# Reading a minibinder's interface with GreAB

The surface that this binder covered, on the transcription elongation factor GreAB from Burkholderiales, centered on a helix where small hydrophobic patches lay among charged side chains. Loops and the target's carboxyl-terminal tail bordered it. The binder was a three-helix protein of 63 residues.

Target sequence: MSTDPSGERLLTELDHVRLNRLLGRHHQPDLDEVLAQTAVVASHEVTADTVTMNSRVEVSELASGRRQILTLCYPQDADPAQARISVLSPAGAALIGRRAGSLVTWQQPGGQVARVHLLRILFQPEASGDYLA

Starting binder: SEAEELRNPGSPEFLRDMFETLIRLAERRLRAEGVTDEAEIARLGLEEGERRFPDFLRELEEQ

Computed backbone of the complex, before any changes:
């Protein structure tokens, strides 16, 4: 049995309560599963290599090698033109709580599977919030 | 707005939801540890929520 698989996720207590409130008004089965299974820590205990809400991350598409920078956000703040993706999207639900270095996959509309390497966290509010006012 | 409600940690509603979330997380842990008595799970979950909630409030105040 795996004692700590690399695909395991981590959420802050604050993100967990906020996501749970969000799911009271929206239907996203993948995120429901994340909330049911994911380890939860205080915000000051989350590791800096974890994708949290409002984190900015760099990913590399496995098939093409194309790199892009994404910000994970709540739905009202989503803006595809600025690469701000909703946590309710398939990509957002797949990324939340993952660590840098992970391979992340999700099913796109139309049935195709997206695969990316989560290369690094460029900004995490918990690690950087005091400095980025 | 929905986003404002989600990110309003000072509201009574948010604080109640946080308290309930701490209880449910404790209950989940108790079930994972093999506890099966639902009355005991509820009692211990509430105790843990009560223990953790002041720490959460202190974190909010220290920001």
């Amino acid at each position: 049995m795996s004692t700590d698989p690399s695909g395991e996720r981590l959420l802050t207590e604050l993100d967990h309560v906020r996501l749970n409130r969000l799911l009271g008004r929206h239907h996203q089965p993948d995120l429901d599963e994340v909330l049911a299974q994911t380890a939860v820590v205080a915000s000051h205990e989350v590791t800096a290599d974890t994708v949290t809400m409002n984190s900015r991350v760099e990913v590399s598409e496995l098939a093409s090698g194309r790199r892009q920078i994404l910000t994970l956000c709540y739905p009202q703040d989503a803006d595809p033109a600025q690469a701000r993706i909703s946590v309710l999207s398939p990509a957002g639900a797949a990324l939340i709580g993952r660590r840098a270095g992970s391979l992340v996959t999700w099913q796109q509309p139309g049935g195709q599977v997206a695969r990316v390497h989560l290369l690094r966290i460029l900004f995490q509010p918990e690690a950087s919030g005091d400095y980025l006012a | 707005s929905e986003a404002e409600e989600l990110r309003n940690p000072g509201s009574p509603e948010f604080l109640r939801d946080m308290f309930e979330t701490l209880i449910r997380l404790a209950e989940r842990r108790l079930r994972a540890e093999g506890v099966t008595d639902e009355a005991e799970i509820a009692r211990l979950g509430l105790e843990e929520g009560e223990r953790r909630f002041p720490d959460f409030l202190r974190e909010l105040e220290e920001q």

All structures here were computed rather than measured, so every effect on binding is a prediction. Each variant was made from the running best and compared with it, and every replacement was in the binder.

## The first and second helices

Following Glu20→Arg, Thr21→Phe and Glu59→Arg, the complex was predicted to be less stable. In the second helix, Glu20 had made no steady contact, while Thr21 had rested against target His16 and Val17. Glu59, in the third, had hydrogen-bonded to target His44. The variant could not be placed with confidence, so crowding by phenylalanine was only one possible cause.

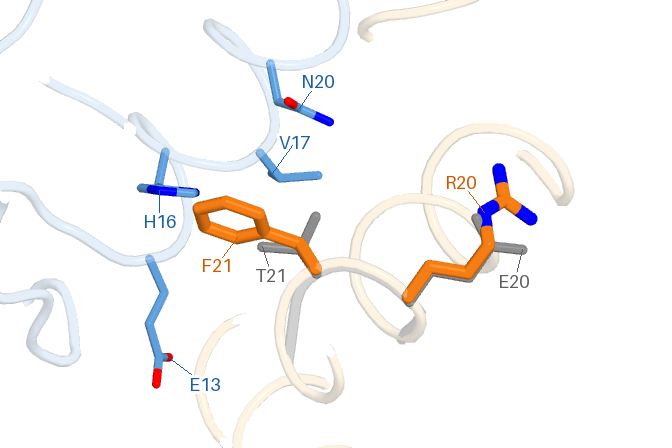
Thr21→Phe and Glu20→Arg, overlaid on the earlier pose near target His16, Val17 and Asn20, with old side chains gray, new ones orange and target residues blue. Throughout, dashed lines are the polar contacts of just the one model drawn; only those that persist from model to model count as bonds in the text.

Computationally, the binder carrying Glu2→Val bound less well than the running best. This first-helix glutamate had only grazed target Arg25 and Gln76, and the variant's position was uncertain. Such light contacts explained little, though an acid may have suited that polar neighborhood.

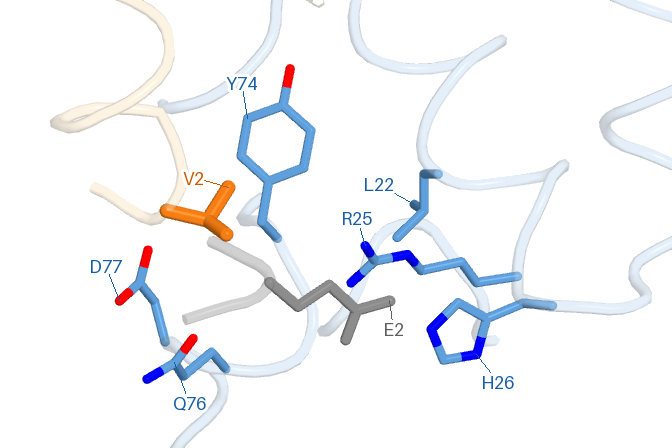
Glu2→Val, overlaid on the earlier pose near target Arg25, His26 and Gln76.

The Leu6→Val form was predicted to grip the target less tightly. Leu6, also in the first helix, had leaned on target Arg21. No reliable pose emerged, but valine is shorter and less comfortable in a helix, and either could have mattered.

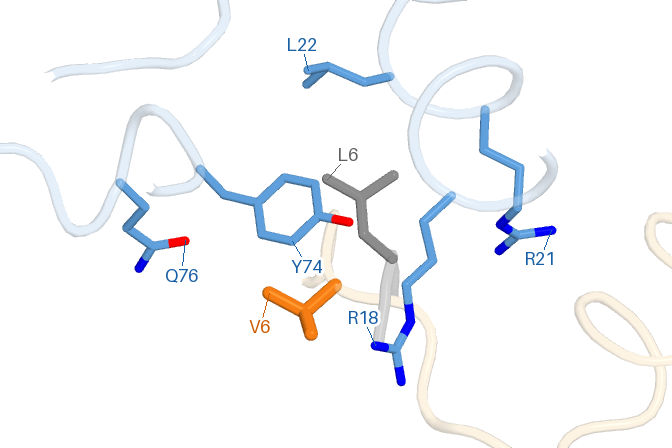
Leu6→Val, overlaid on the earlier pose near target Arg18, Arg21 and Leu22.

With Thr21→Val and Leu22→Lys, predicted affinity sank below the running best. Thr21 had met target His16 and Val17, and binder Leu22 had brushed target Glu13. Lysine might have paired with that acid, but there was no trustworthy pose to show it, and the two effects could not be separated.

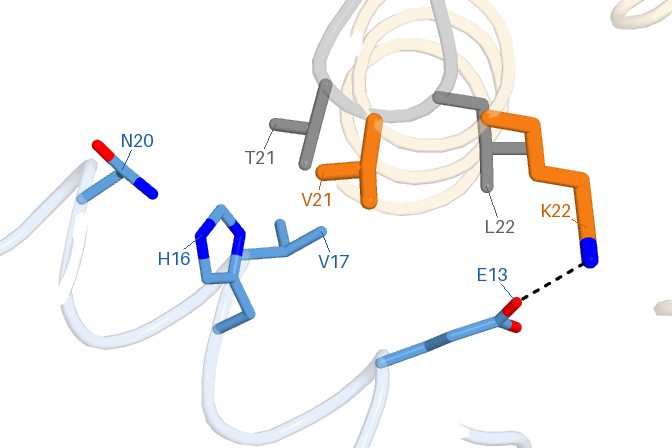
Thr21→Val and Leu22→Lys beside target Glu13, His16 and Val17.

## The edges of the interface

Applied to this binder, Ala32→Arg was predicted to be highly beneficial. Alanine, late in the second helix, had made no steady contact, whereas arginine just reached target Ala36 and Gln37. A long polar side chain plausibly suited this edge, although so faint a touch hardly explained the size of the gain. This variant became the running best.

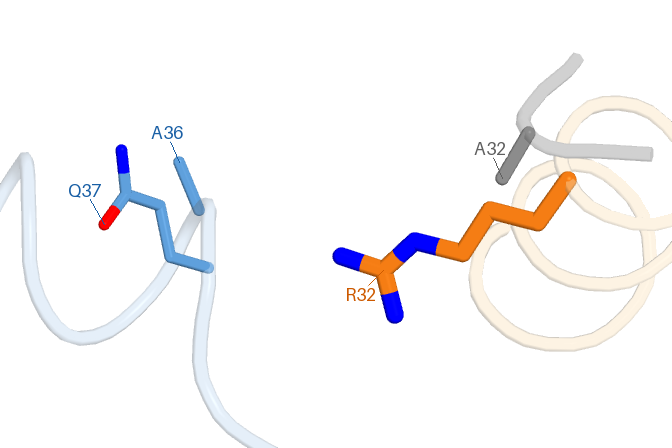
Ala32→Arg beside target Ala36 and Gln37.

After Glu4→Met, Pro9→Glu and Phe14→Gln, the modeled complex was far less stable. Glu4 had skimmed target Gln76, and Pro9, in the first loop, target Arg18 and Leu132. Phe14, in the second helix, had nestled among target Leu14, Val17, Arg18 and Arg21. Losing that ring was the likeliest cause, but it was not tested alone, and the variant's placement was unreliable.

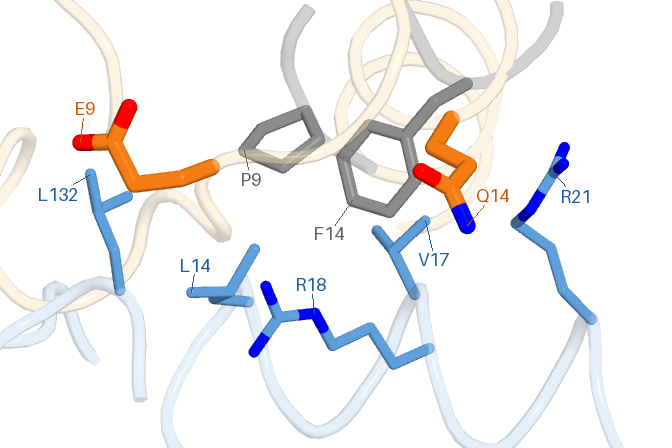
Phe14→Gln and Pro9→Glu, overlaid on the earlier pose near target Leu14, Val17, Arg18 and Leu132.

In the calculations, the binder with Glu59→Arg alone bound much less well than the running best. Glutamate had lain against target His44, close to the like charge of target Glu13, so reversing it looked sensible. Arginine did hydrogen-bond to His44, but binder Gln63 lost its bond to the backbone of target Tyr131. That disturbance may have outweighed any electrostatic relief.

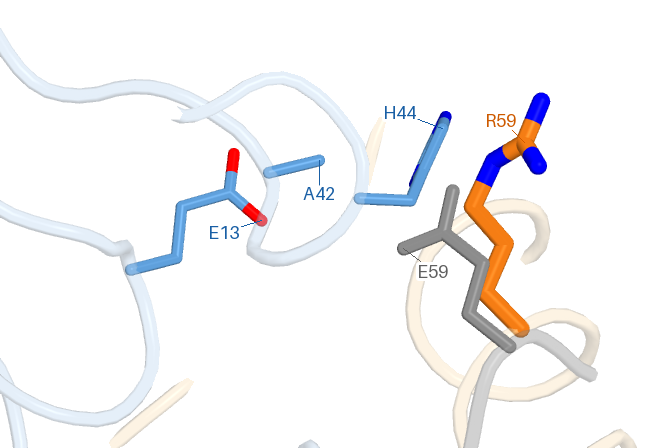
Glu59→Arg beside target Glu13, Ala42 and His44.

The form with Leu6→Gln, Arg24→Gln and Glu59→Arg was expected to hold the target far more loosely. Leu6 had packed against target Arg21 and Arg25, Arg24 in the second helix had grazed target Asn20, and Glu59 had met target His44. No dependable pose resulted. Since Arg59 had been costly alone, little could be learned about the glutamines.

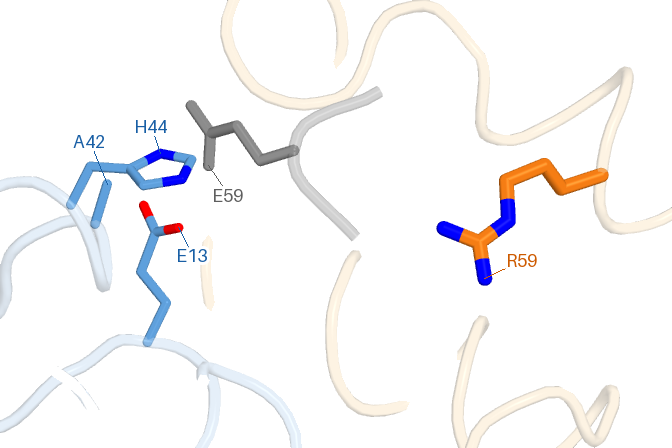
Glu59→Arg, overlaid on the earlier pose near target Glu13, Ala42 and His44.

The Arg7→Ala variant's computed affinity fell far below the running best. From the first helix, arginine had packed against target Arg18 and Tyr74 and formed a salt bridge with target Asp77. Alanine kept no steady contact, and neighboring Leu6 lost its hold on target Arg21. New polar contacts from binder Glu2 and Glu5 apparently could not compensate.

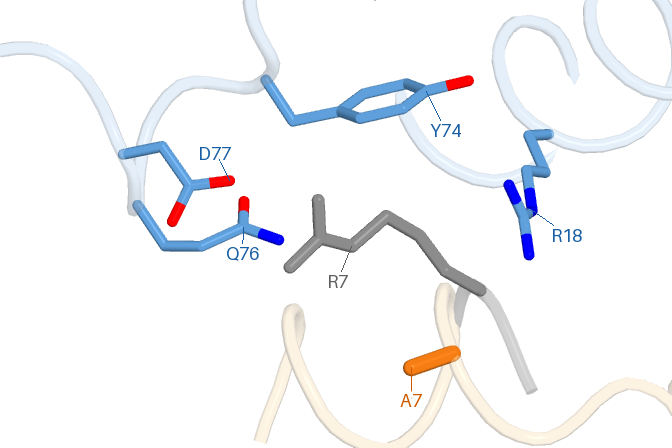
Arg7→Ala beside target Arg18, Tyr74 and Asp77.

## The first loop and the third helix

Together, Pro9→Ile and Glu33→Ala were predicted to benefit binding. Where proline had barely reached the target, isoleucine packed against target Leu132, a natural hydrophobic partner. Position 33, in the second helix, made no steady contact either way. First-helix contacts also shifted, with binder Glu5 gaining a salt bridge to target Arg25 and Leu6 releasing target Arg21. Neither replacement could claim sole credit, and both were carried forward.

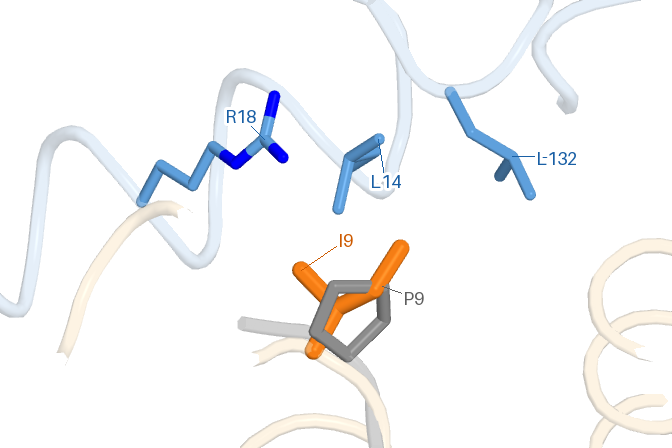
Pro9→Ile beside target Leu14, Arg18 and Leu132.

Following Pro54→Ala, the complex was computed to be more stable. Neither residue steadily touched the target, although binder Arg32 now packed against target Gln37. Proline interrupts helical hydrogen bonding, so alanine may have steadied the third helix. The replacement was kept.

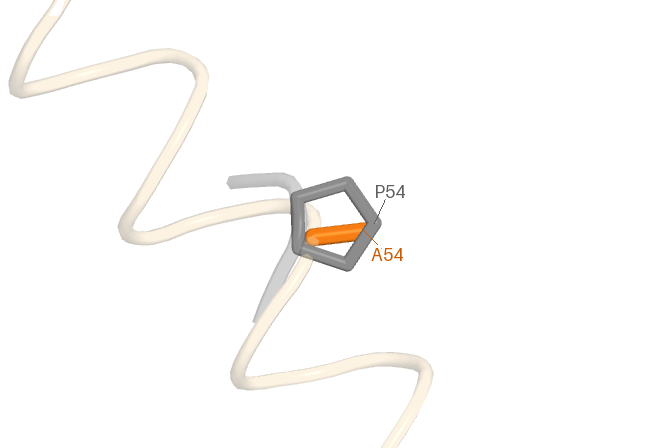
Pro54→Ala, with no target residue close enough to draw.

## The second helix and its neighbors

Computationally, the Arg28→Leu binder compared unfavorably with the running best. Arginine had hydrogen-bonded to the backbone of target Leu35, Ala36 and Thr38, which a leucine side chain cannot do. Leucine made no steady contact, and binder Arg32 stopped packing on target Gln37. A new bond from binder Arg29 to the backbone of target Val40 seemed insufficient recompense.

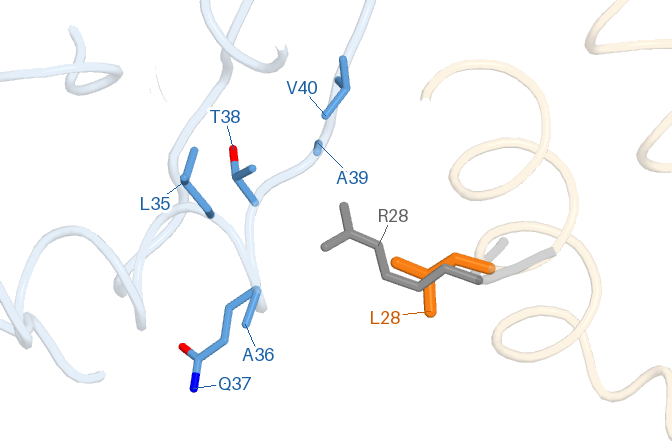
Arg28→Leu beside target Leu35, Ala36 and Thr38.

The Met18→Ile form had a weaker predicted grip. Methionine had lain across target Leu14 and Val17, while isoleucine kept only Val17, presumably for lack of reach. Binder Leu60 and Gln63 gained contacts with the target's tail, but binder Arg28 and Arg32 each lost some hold.

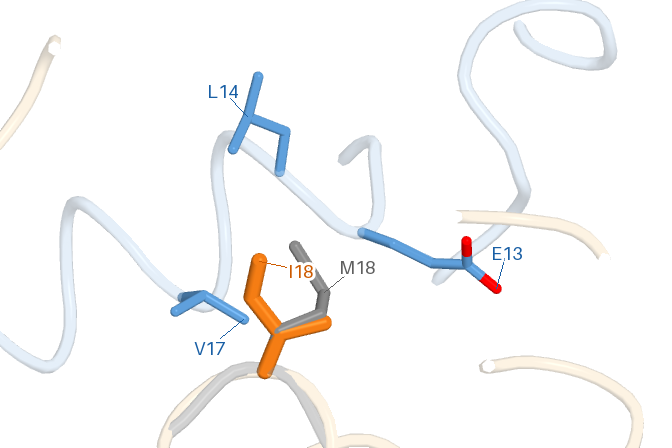
Met18→Ile beside target Glu13, Leu14 and Val17.

With Glu5→Asp, Gly45→Ala and Glu59→Met, modeled affinity rose above the running best. Position 5 gave up its salt bridge to target Arg25 and only brushed target Arg21. Position 45 stayed out of contact, though alanine may have firmed the third helix. Met59 traded a hydrogen bond with target His44 for packing on target Tyr131, whose ring suits a flexible nonpolar partner. Binder Phe56 also engaged target Leu14, Leu60 met target Leu132, and Gln63 bonded to the backbone of target Tyr131. All three replacements were kept, their separate contributions unknown.

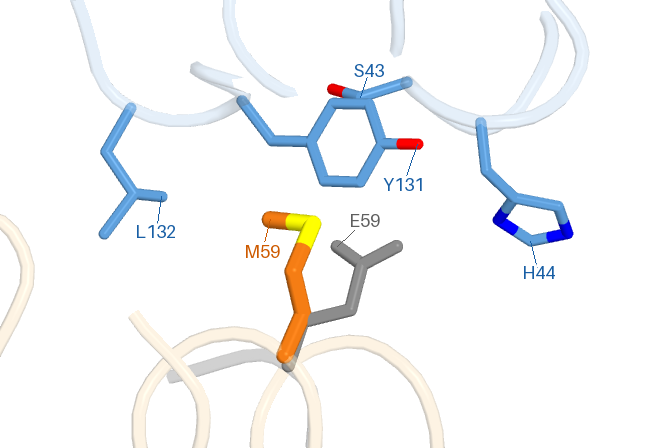
Glu59→Met beside target His44, Tyr131 and Leu132.

Applied next, Leu25→Ile was predicted to be about neutral. Both side chains packed against target Val40, suggesting that this patch accepted either shape. Binder Arg29 gained a bond to that valine's backbone without clear benefit, and leucine stayed.

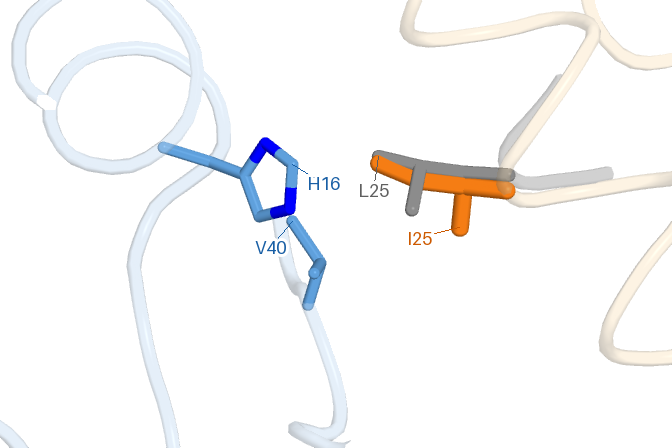
Leu25→Ile beside target His16 and Val40.

## The rim around the target's helix

Following Ile9→Pro, Arg52→Val and Phe56→Tyr, the predicted complex was less stable. Proline only skimmed target Leu132, where isoleucine had packed. In the third helix, valine could not keep arginine's salt bridges to target Glu13 and Glu45, and tyrosine barely met target Leu14, where phenylalanine had rested. Any of these losses could have contributed.

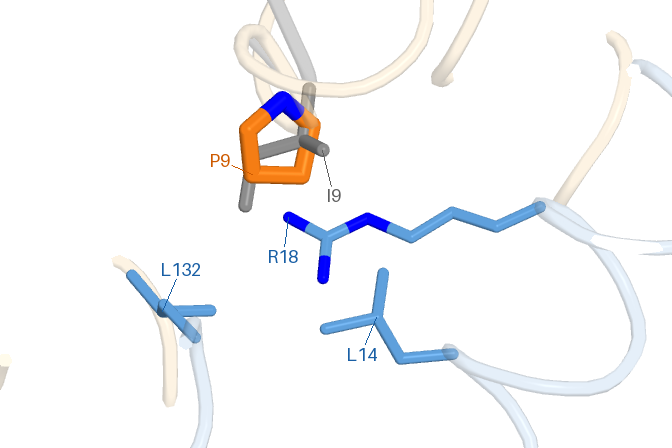
Ile9→Pro beside target Leu14, Arg18 and Leu132.

Computationally, the binder carrying Ala3→Ile bound comparably to the running best. Alanine, in the first helix, had packed on target Gln76. Isoleucine added target Tyr74 and a backbone hydrogen bond to Gln76, and binder Arg7 bridged to target Asp77. The richer contacts did not explain the level outcome, and alanine was retained.

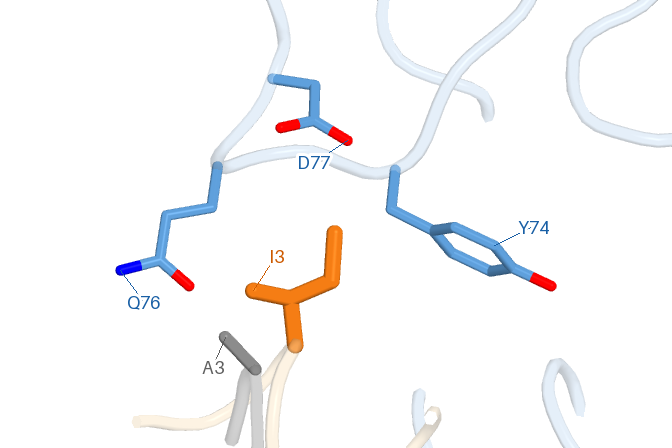
Ala3→Ile beside target Tyr74, Gln76 and Asp77.

The form with Glu2→Thr, Ile9→Trp and Arg28→Gln was predicted to grip far less tightly. Threonine lost glutamate's packing on target Leu22 and its hydrogen bond to target His26. Tryptophan kept target Leu132 and added target Arg18. Glutamine merely grazed target Ala36, losing arginine's backbone bonds. That echoed the leucine result, though the blame could not be divided.

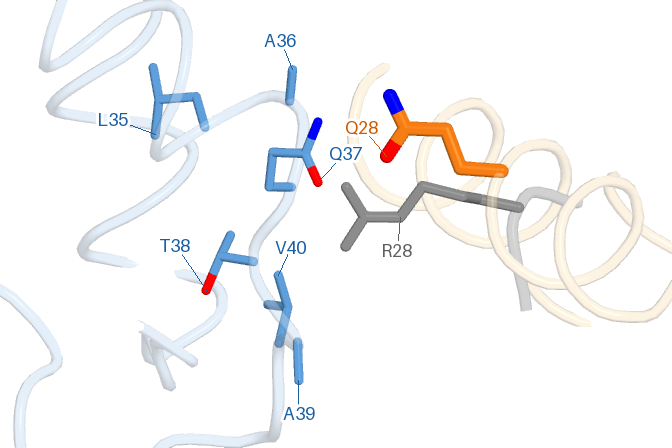
Arg28→Gln beside target Leu35, Ala36 and Thr38.

## The complex as a whole

The best design overall carried Glu5→Asp, Pro9→Ile, Ala32→Arg, Glu33→Ala, Gly45→Ala, Pro54→Ala and Glu59→Met. It was predicted to bind far better than the start, with a confidently modeled interface.

Final binder: SEAEDLRNIGSPEFLRDMFETLIRLAERRLRRAGVTDEAEIARLALEEGERRFADFLRMLEEQ

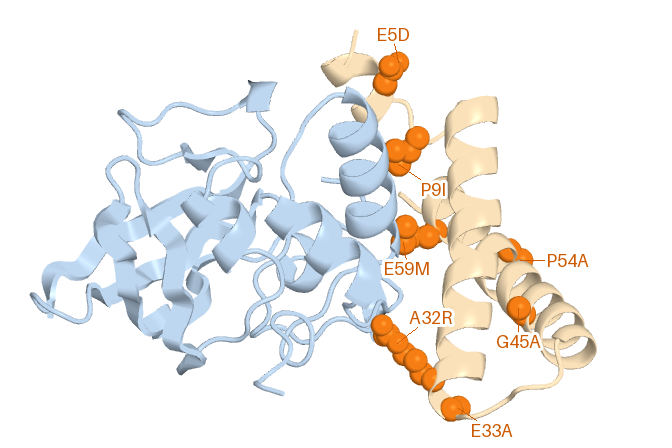
The final complex, with the target pale blue, the binder pale orange and side chains that differ from the start as orange spheres.

The predictions favored a hydrophobic center, with binder Phe14, Met18 and Phe56 gathered over target Leu14 and Val17, and leucine or isoleucine at position 25 against target Val40. Nonpolar Ile9, Met59 and Leu60 covered target Tyr131 and Leu132, though their individual worth was not isolated.

Around that center, the models favored long charged side chains: binder Arg28 for the backbone of target Leu35, Ala36 and Thr38, Arg32 for target Gln37, Arg52 for target Glu13 and Glu45, and Glu2 for target His26. Arg7 had mattered greatly when tested, although it made no steady contact in the final model. The predictions argued against shortening Leu6, Arg7, Met18 or Arg28, placing arginine at position 59, or leaving a proline within the third helix.